Engineer: The target is the PTS system sorbose-specific EIIB component from Anaerolineaceae.

Target sequence: MIQLVRCDDRLIHGQCVVRVISDFGIGHIVVCDDFVAGNAVLKNVFLLAAPSGIKTEILSVEQAAARMDALQSEAANVLILVRSPETALSLYLAAPQLKKELNIGPMSNRPNAKKATMYCSLTKDEAVAVHQLAFLGVRVYFNQVISQKAVEWAEIEQQFK

Starting minibinder: DDDDDDDDRRFRGRRVPPKAIFRRFVRRYARLEDLIKADPELQEELNKKLAKFVELAEKSADPNGIVDMEKNPELRRSLDEIFDLFDEIRRRQ

Predicted structure:
Amino acid sequence: MIQLVRCDDRLIHGQCVVRVISDFGIGHIVVCDDFVAGNAVLKNVFLLAAPSGIKTEILSVEQAAARMDALQSEAANVLILVRSPETALSLYLAAPQLKKELNIGPMSNRPNAKKATMYCSLTKDEAVAVHQLAFLGVRVYFNQVISQKAVEWAEIEQQFK
Amino acid sequence: DDDDDDDDRRFRGRRVPPKAIFRRFVRRYARLEDLIKADPELQEELNKKLAKFVELAEKSADPNGIVDMEKNPELRRSLDEIFDLFDEIRRRQ
Repeated sequence: MIQLVRCDDRLIHGQCVVRVISDFGIGHIVVCDDFVAGNAVLKNVFLLAAPSGIKTEILSVEQAAARMDALQSEAANVLILVRSPETALSLYLAAPQLKKELNIGPMSNRPNAKKATMYCSLTKDEAVAVHQLAFLGVRVYFNQVISQKAVEWAEIEQQFK
Repeated sequence: DDDDDDDDRRFRGRRVPPKAIFRRFVRRYARLEDLIKADPELQEELNKKLAKFVELAEKSADPNGIVDMEKNPELRRSLDEIFDLFDEIRRRQ
């Protein structure tokens, strides 16, 4: 069953995602990223870098949406990882059966990004995507790991208008 | 970002499991992805260097999958070329 949909700009190789894998008992990771999925050499390197002992796949948004019913009914606990809120938005639009809940983990500070939380910065385009996710009824919340108190998008969205 | 110092560090070990190298690559790549996606010439150059490194690593690995960088200077050079490319892309910011 899909346990979590998470945005993490380091995908499966951030320090926080290792803790998330353990806390949710994840047995299957789906990285949803159109660019990596469409580049055979890069995809192979990402798979070679994946955590040992966990089934890992890299799918486009279209591929993930096409398999969504199977992923939801799978006995293993599934983690869906996206690199950005824009990709998450595309996924929720393509697969509206997904539980309307998105965790945003770490998002690196960048020149055109504004701090949302201590560990997460969002560009203007990323914030627009989060606003659109919220408009679709997706609960968007921020923490690095499940044990950390979550910050809800509704608490901070005014900073991004 | 807790990973920045580890991500910038080059491999200096003699005997290295390839997974550690690929993990470092993916972390560096993730910070540069937007620049790479915007530039087809960078994409092509990166793919060529990655394909070369993967091929050399596969040919050089012992039965346990470990590579010896001291015995395989061409493998070492191919890895350094990838990280040199990443350093160049980062300097464009």

Analyst: All structures and binding outcomes here are predicted, not measured.

Engineer: Summarise what the binder changes Val26→Ile and Lys37→Leu do to binding.

Analyst: Predicted binding is greatly reduced, so both are dropped. In binder helix 2, the larger Ile26 keeps target Phe46 but trades His13 for Val45, while Leu37 still meets target Phe35. Position 26 may have little spare room, though either change could be responsible.

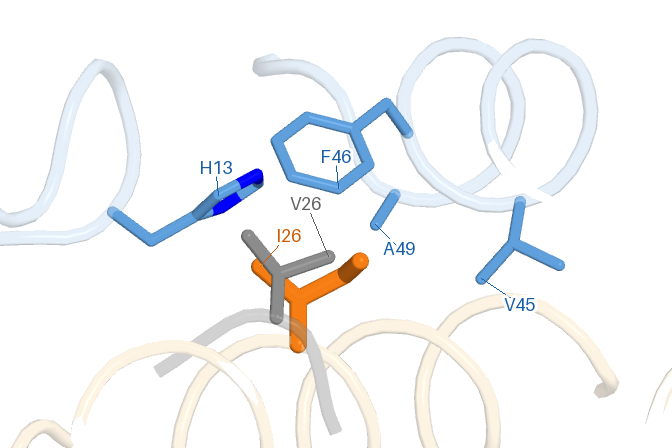
Val26→Ile near target His13, Val45 and Phe46, with the old side chain gray, the new one orange and target residues blue. Here and below, any dashes link polar atoms that lie close in one sampled model; the description keeps to bonds found in a majority of the models.

Engineer: Would Glu33→Arg with Asn47→His make binding worse or better?

Analyst: Far worse, in the prediction. On helix 2, Glu33's salt bridge to target Arg83 gives way to neighbouring positive charges, which plausibly repel. On helix 3, His47 keeps the hydrogen bond to target Asn39 but leaves Val41.

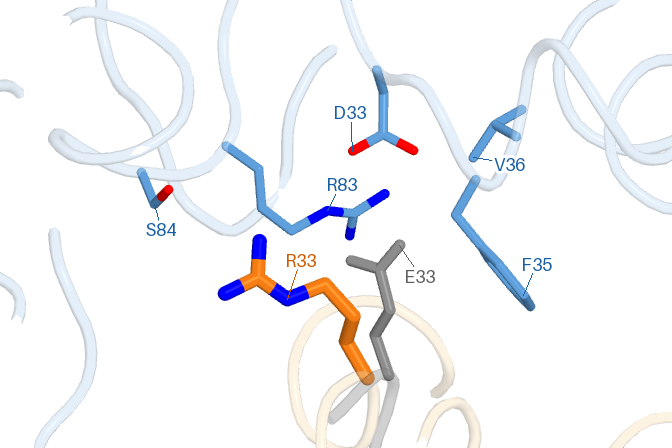
Glu33→Arg beside target Asp33, Phe35 and Arg83.

Engineer: Would you expect Phe22→Arg with Glu33→Asp to loosen the binder's hold?

Analyst: Yes, the predicted hold loosens sharply, and no reliable pose emerges. Phe22, in helix 2, originally lies against target Val45, Leu48 and Ala49, a nonpolar patch that probably suits a charge poorly. Aspartate also shortens the reach toward target Arg83.

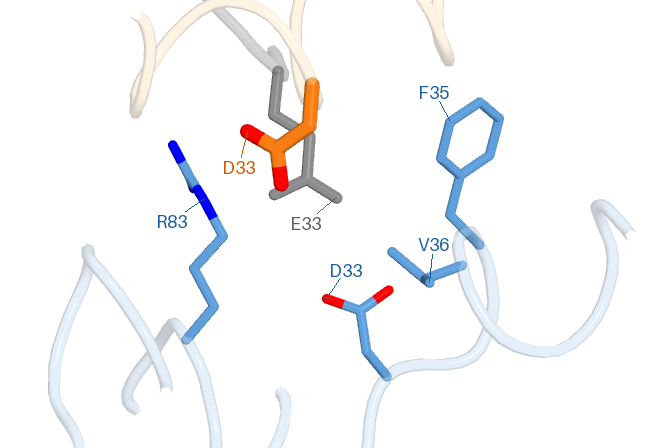
Glu33→Asp laid onto the earlier pose, near target Asp33 and Arg83.

Engineer: Is Lys19→Leu with Val26→Asn likely to gain or lose affinity?

Analyst: It is predicted to lose a great deal, leaving the placement uncertain. Leucine cannot replace the hydrogen bonds from Lys19, in helix 2, to the target backbone at Leu48 and Ala50. Asparagine would put a polar group where valine meets target His13 and Phe46.

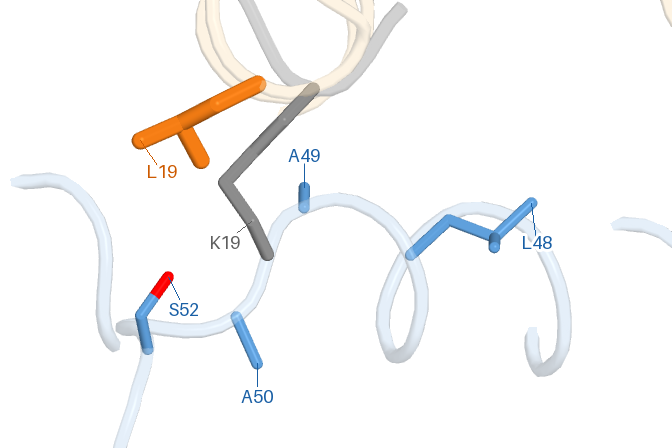
Lys19→Leu laid onto the earlier pose, near target Leu48, Ala49 and Ala50.

Engineer: What is the consequence of Val26→Ile with Tyr29→His?

Analyst: Reduced binding is predicted, so the start remains the best design so far. Ile26 adds target Val45 to its contacts, but His29, in helix 2, loses target Phe46 while keeping Phe35 and Leu42. The smaller, more polar ring may cover this hydrophobic surface less well.

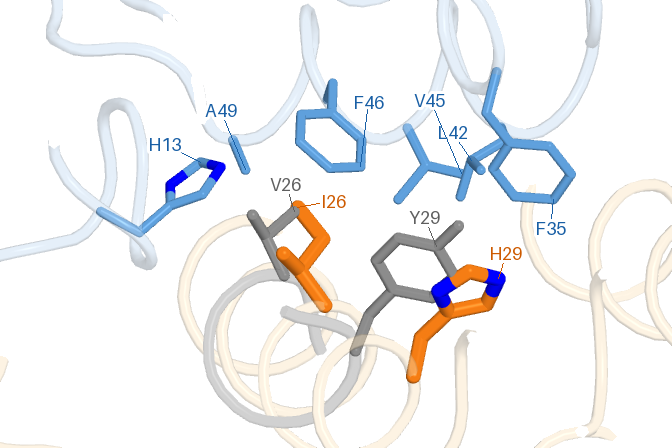
Val26→Ile and Tyr29→His among target Phe35, Leu42, Val45 and Phe46.

Engineer: Hypothetically, is binding worse or better with Phe22→Tyr and Asn72→Asp?

Analyst: Better, as modelled, and both changes carry forward into the best design so far. Tyr22 keeps an aromatic ring against target Val45, Leu48 and Ala49, and binder Val26 gains Val45. Loop position 72 has no stable target contact before or after. These contacts don't reveal which change helps.

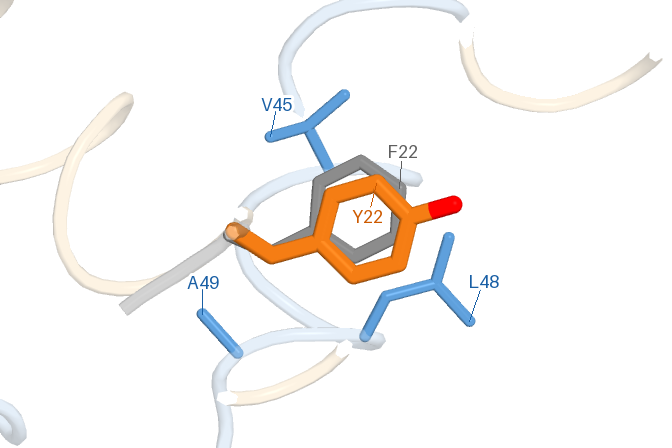
Phe22→Tyr against target Val45, Leu48 and Ala49.

Engineer: On that design, would Arg23→Asp with Val54→Leu loosen the hold?

Analyst: Yes, the computed hold is much looser. In helix 2, Asp23 touches target His13 and gives up arginine's hydrogen bond to the Ala49 backbone. In helix 3, position 54 moves from target Leu48 to Val45. Binder Lys19 also exchanges its usual backbone partners for target Ala49, suggesting a disturbed fit.

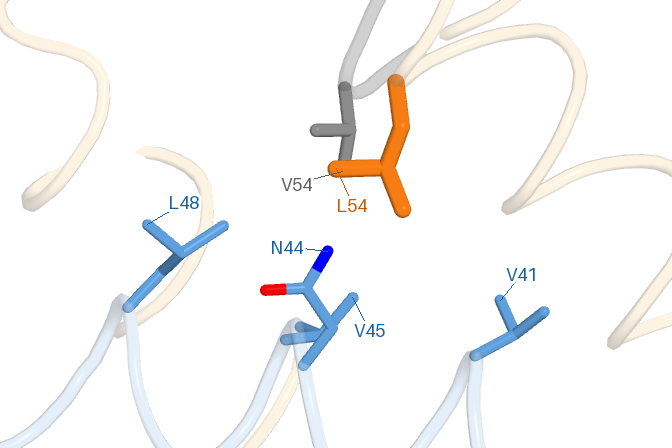
Val54→Leu near target Val45 and Leu48.

Engineer: Assess whether Lys37→Ser with Gln43→Ile gains or loses affinity.

Analyst: Likely neither; predicted affinity holds, and the pair is not kept. Ser37 and, in helix 3, Ile43 both still touch target Phe35, which seems to accept varied neighbours. Binder Ala30 loses its hydrogen bond to target Arg83, while Tyr29 picks up target Val36.

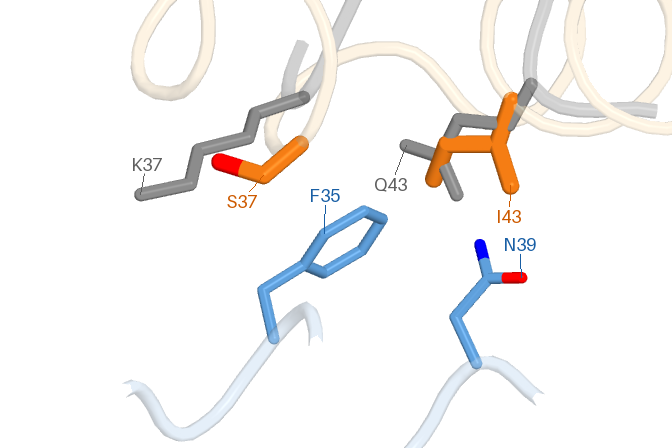
Lys37→Ser and Gln43→Ile near target Phe35 and Asn39.

Engineer: Summarise the effect of Lys19→Met with Tyr22→Ser.

Analyst: Modelled binding falls steeply. Met19 touches target Ala49 but lacks lysine's hydrogen bonds. Ser22 bonds to the backbone of target Val45 and still meets Leu48 and Ala49, yet offers far less surface than a ring. Either loss could matter.

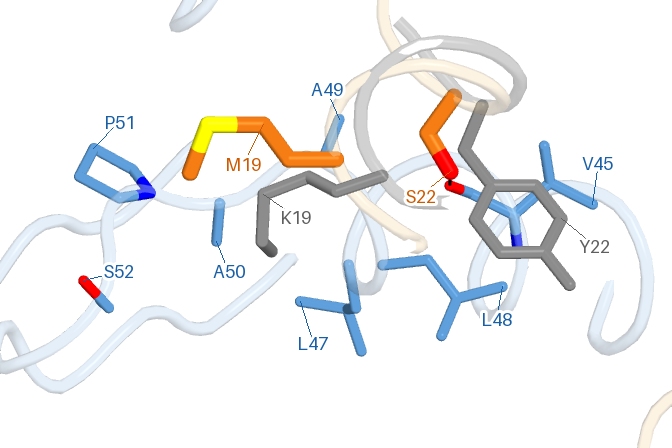
Lys19→Met and Tyr22→Ser beside target Val45, Leu48, Ala49 and Ala50.

Engineer: Would Arg23→Lys with Gln43→Asn make binding worse or better?

Analyst: Neither, by prediction, so they are left behind. Lys23 loses the hydrogen bond to target Ala49 but rests against it and His13. Asn43 keeps target Phe35 and adds a hydrogen bond to Asn39, so gains may offset losses.

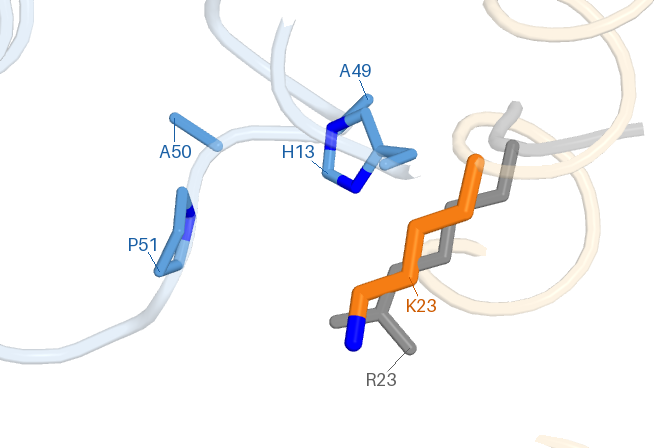
Arg23→Lys near target His13 and Ala49.

Engineer: Would you expect Arg23→Leu with Tyr29→Phe to loosen the hold?

Analyst: No, the predicted hold is about the same, and neither is adopted. Position 23 switches from target Ala49 to His13. Phe29 keeps target Phe35, Leu42 and Phe46 and adds Val36, suggesting that the ring matters more than tyrosine's hydroxyl.

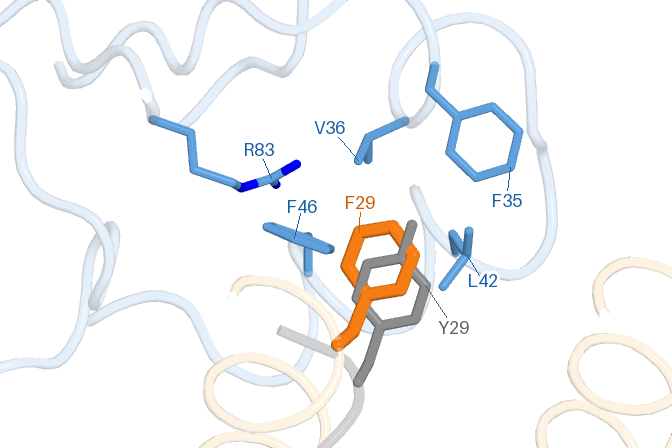
Tyr29→Phe among target Phe35, Val36, Leu42 and Phe46.

Engineer: Is Val26→Thr with Gln43→Tyr likely to gain or lose affinity?

Analyst: It is expected to lose affinity. Thr26 keeps target Val45 and Phe46 but loses His13, while Tyr43 retains target Phe35 and adds a hydrogen bond to Asn39. Threonine resembles valine in shape, so its hydroxyl may be unwelcome on this nonpolar patch, though its effect isn't isolated.

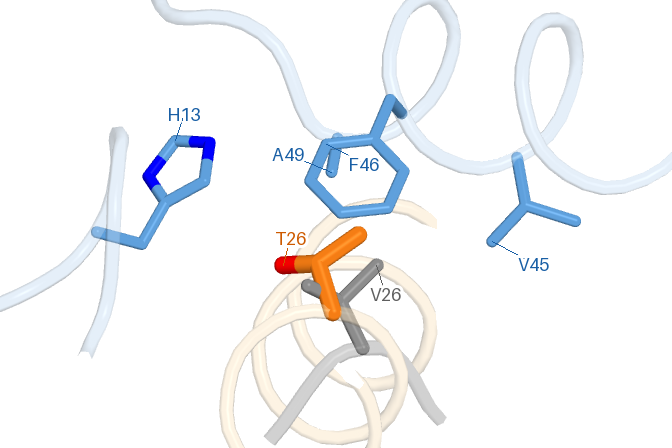
Val26→Thr near target His13, Val45 and Phe46.

Engineer: What do Arg23→Lys and Val26→Met do to binding?

Analyst: They greatly reduce it in the prediction, leaving no dependable pose. Lys23 is tolerated alongside Asn43, so suspicion falls on methionine, which may be too long for valine's place against target His13, Val45 and Phe46.

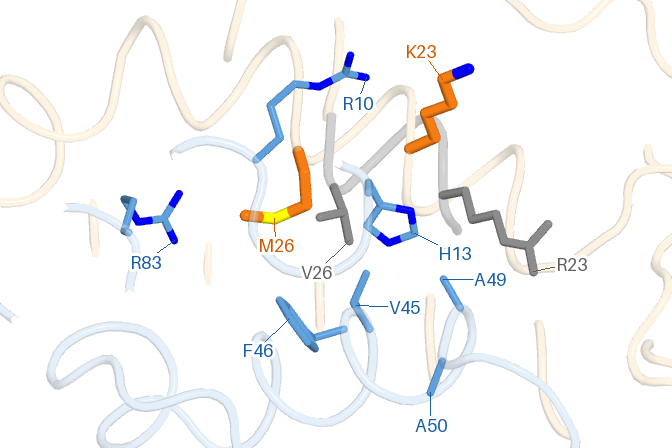
Arg23→Lys and Val26→Met with target His13, Val45, Phe46 and Ala49.

Engineer: Hypothetically, would Ala30→Arg with Glu33→Gln bind worse or better?

Analyst: Far worse, as computed. The binder shifts, and neither position keeps a lasting contact. Ala30's backbone hydrogen bond and Glu33's salt bridge, both to target Arg83, disappear. A bulky positive residue on helix 2 may fit badly beside that arginine.

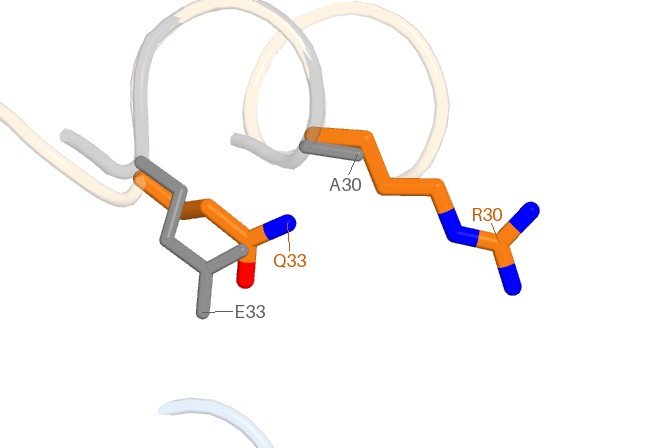
Ala30→Arg and Glu33→Gln, with the old binder laid onto the new pose and no target residue close enough to draw.

Engineer: Would Ala30→Pro with Gln43→Ala loosen the hold?

Analyst: Yes, the modelled hold loosens severely, with no trustworthy placement. Proline lacks the backbone hydrogen that helices rely on and may distort helix 2 where it meets target Arg83. Ala43 also removes much of the side chain that touches target Phe35.

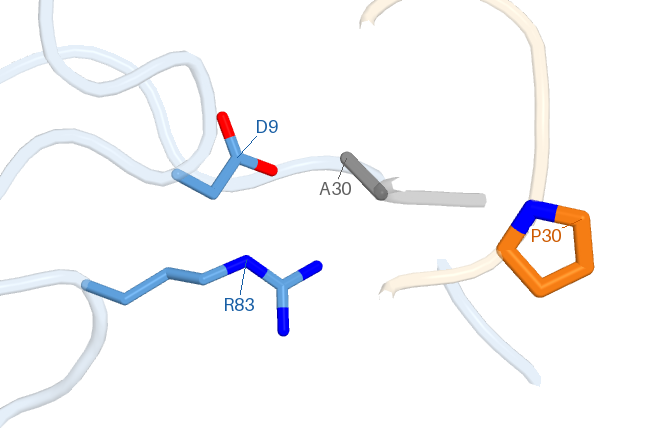
Ala30→Pro laid onto the earlier pose, near target Asp9 and Arg83.

Engineer: Assess whether Ala30→Ser with Glu33→Lys gains or loses affinity.

Analyst: A large loss is predicted, and the pose is unresolved. Like arginine before it, Lys33 would replace a salt bridge with a positive charge facing target Arg83. Serine's added size and polarity at position 30 may contribute.

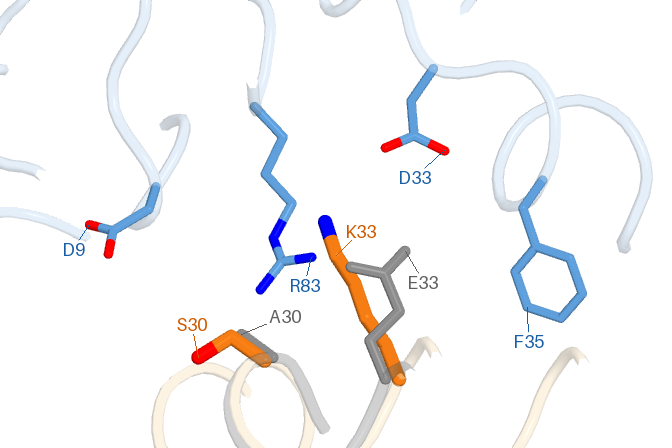
Ala30→Ser and Glu33→Lys laid onto the earlier pose, near target Asp9, Asp33 and Arg83.

Engineer: Summarise the consequence of Lys19→Leu with Ala51→Asn.

Analyst: Much weaker binding is predicted, without a convincing pose. Leucine again cannot supply Lys19's hydrogen bonds to the target backbone. In helix 3, the larger, polar Asn51 may also sit poorly where alanine meets target Val41.

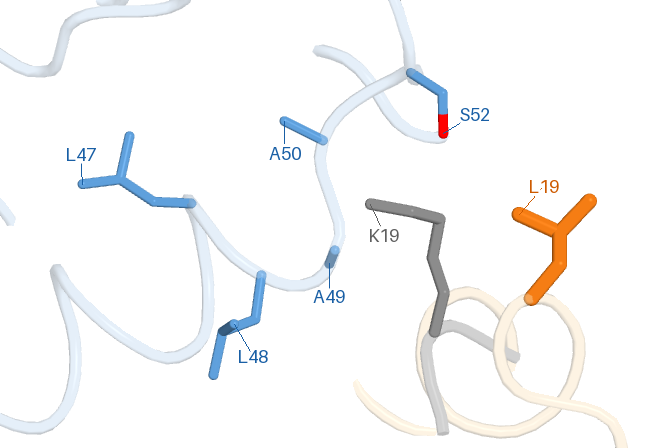
Lys19→Leu laid onto the earlier pose, beside target Leu48, Ala50 and Ser52.

Engineer: Would Arg23→Gln with Glu33→Ala make binding worse or better?

Analyst: Better, in the prediction, and both are kept. Gln23 preserves the hydrogen bond to the target's Ala49 backbone. Ala33 still touches target Arg83 without the salt bridge, and no longer puts a negative charge near target Asp33, which may compensate. Binder Phe25, Val26 and Ala30 gain contacts with target Val45, Ala49 and Arg10, respectively. Neither change can be credited alone.

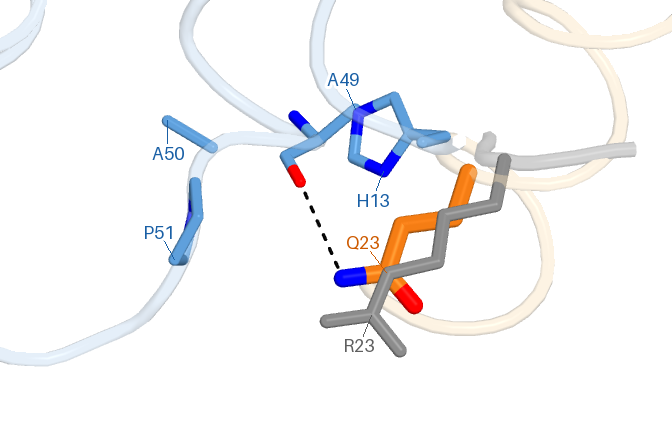
Arg23→Gln near target His13, Ala49 and Ala50.

Engineer: Which design is best overall?

Analyst: That one, carrying Phe22→Tyr, Arg23→Gln, Glu33→Ala and Asn72→Asp. It is predicted to bind better than the start, with a confidently modelled interface.

Final sequence: DDDDDDDDRRFRGRRVPPKAIYQRFVRRYARLADLIKADPELQEELNKKLAKFVELAEKSADPNGIVDMEKDPELRRSLDEIFDLFDEIRRRQ

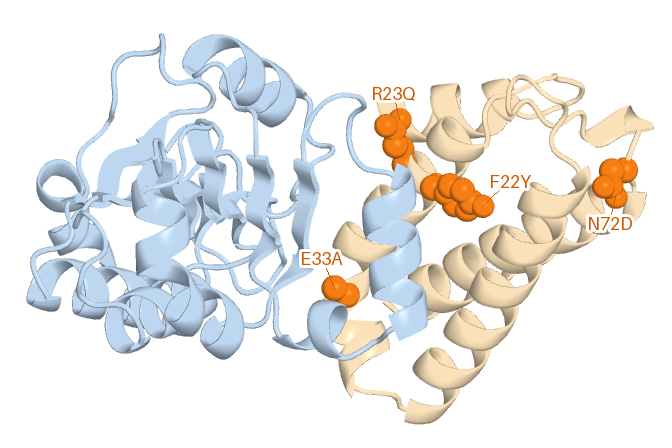
The final complex, with the target pale blue, the binder pale orange and side chains that differ from the start as orange spheres.

Engineer: What does this target want from a binder?

Analyst: The predictions favor a helix that covers the target's hydrophobic surface from Phe35 to Ala49, with tyrosine at binder position 22, valine at 26, and tyrosine or phenylalanine at 29. At one end, they favor Lys19 and Gln23 hydrogen-bonding to the target backbone, although position 23 tolerates alternatives. At the other, they favor small alanines at 30 and 33 beside target Arg83, which forms a salt bridge with binder Asp34. Helix 3 supports this with Asn47 bonded to target Asn39 and nonpolar residues at 50, 51 and 54, while positions 37 and 43 allow some variety.

Because the changes come in pairs, these preferences are inferences. The predictions argue against losing Lys19 or the ring at 22, and against aspartate at 23, larger or polar residues at 26, histidine at 29, replacing Ala30, or a positive charge at 33.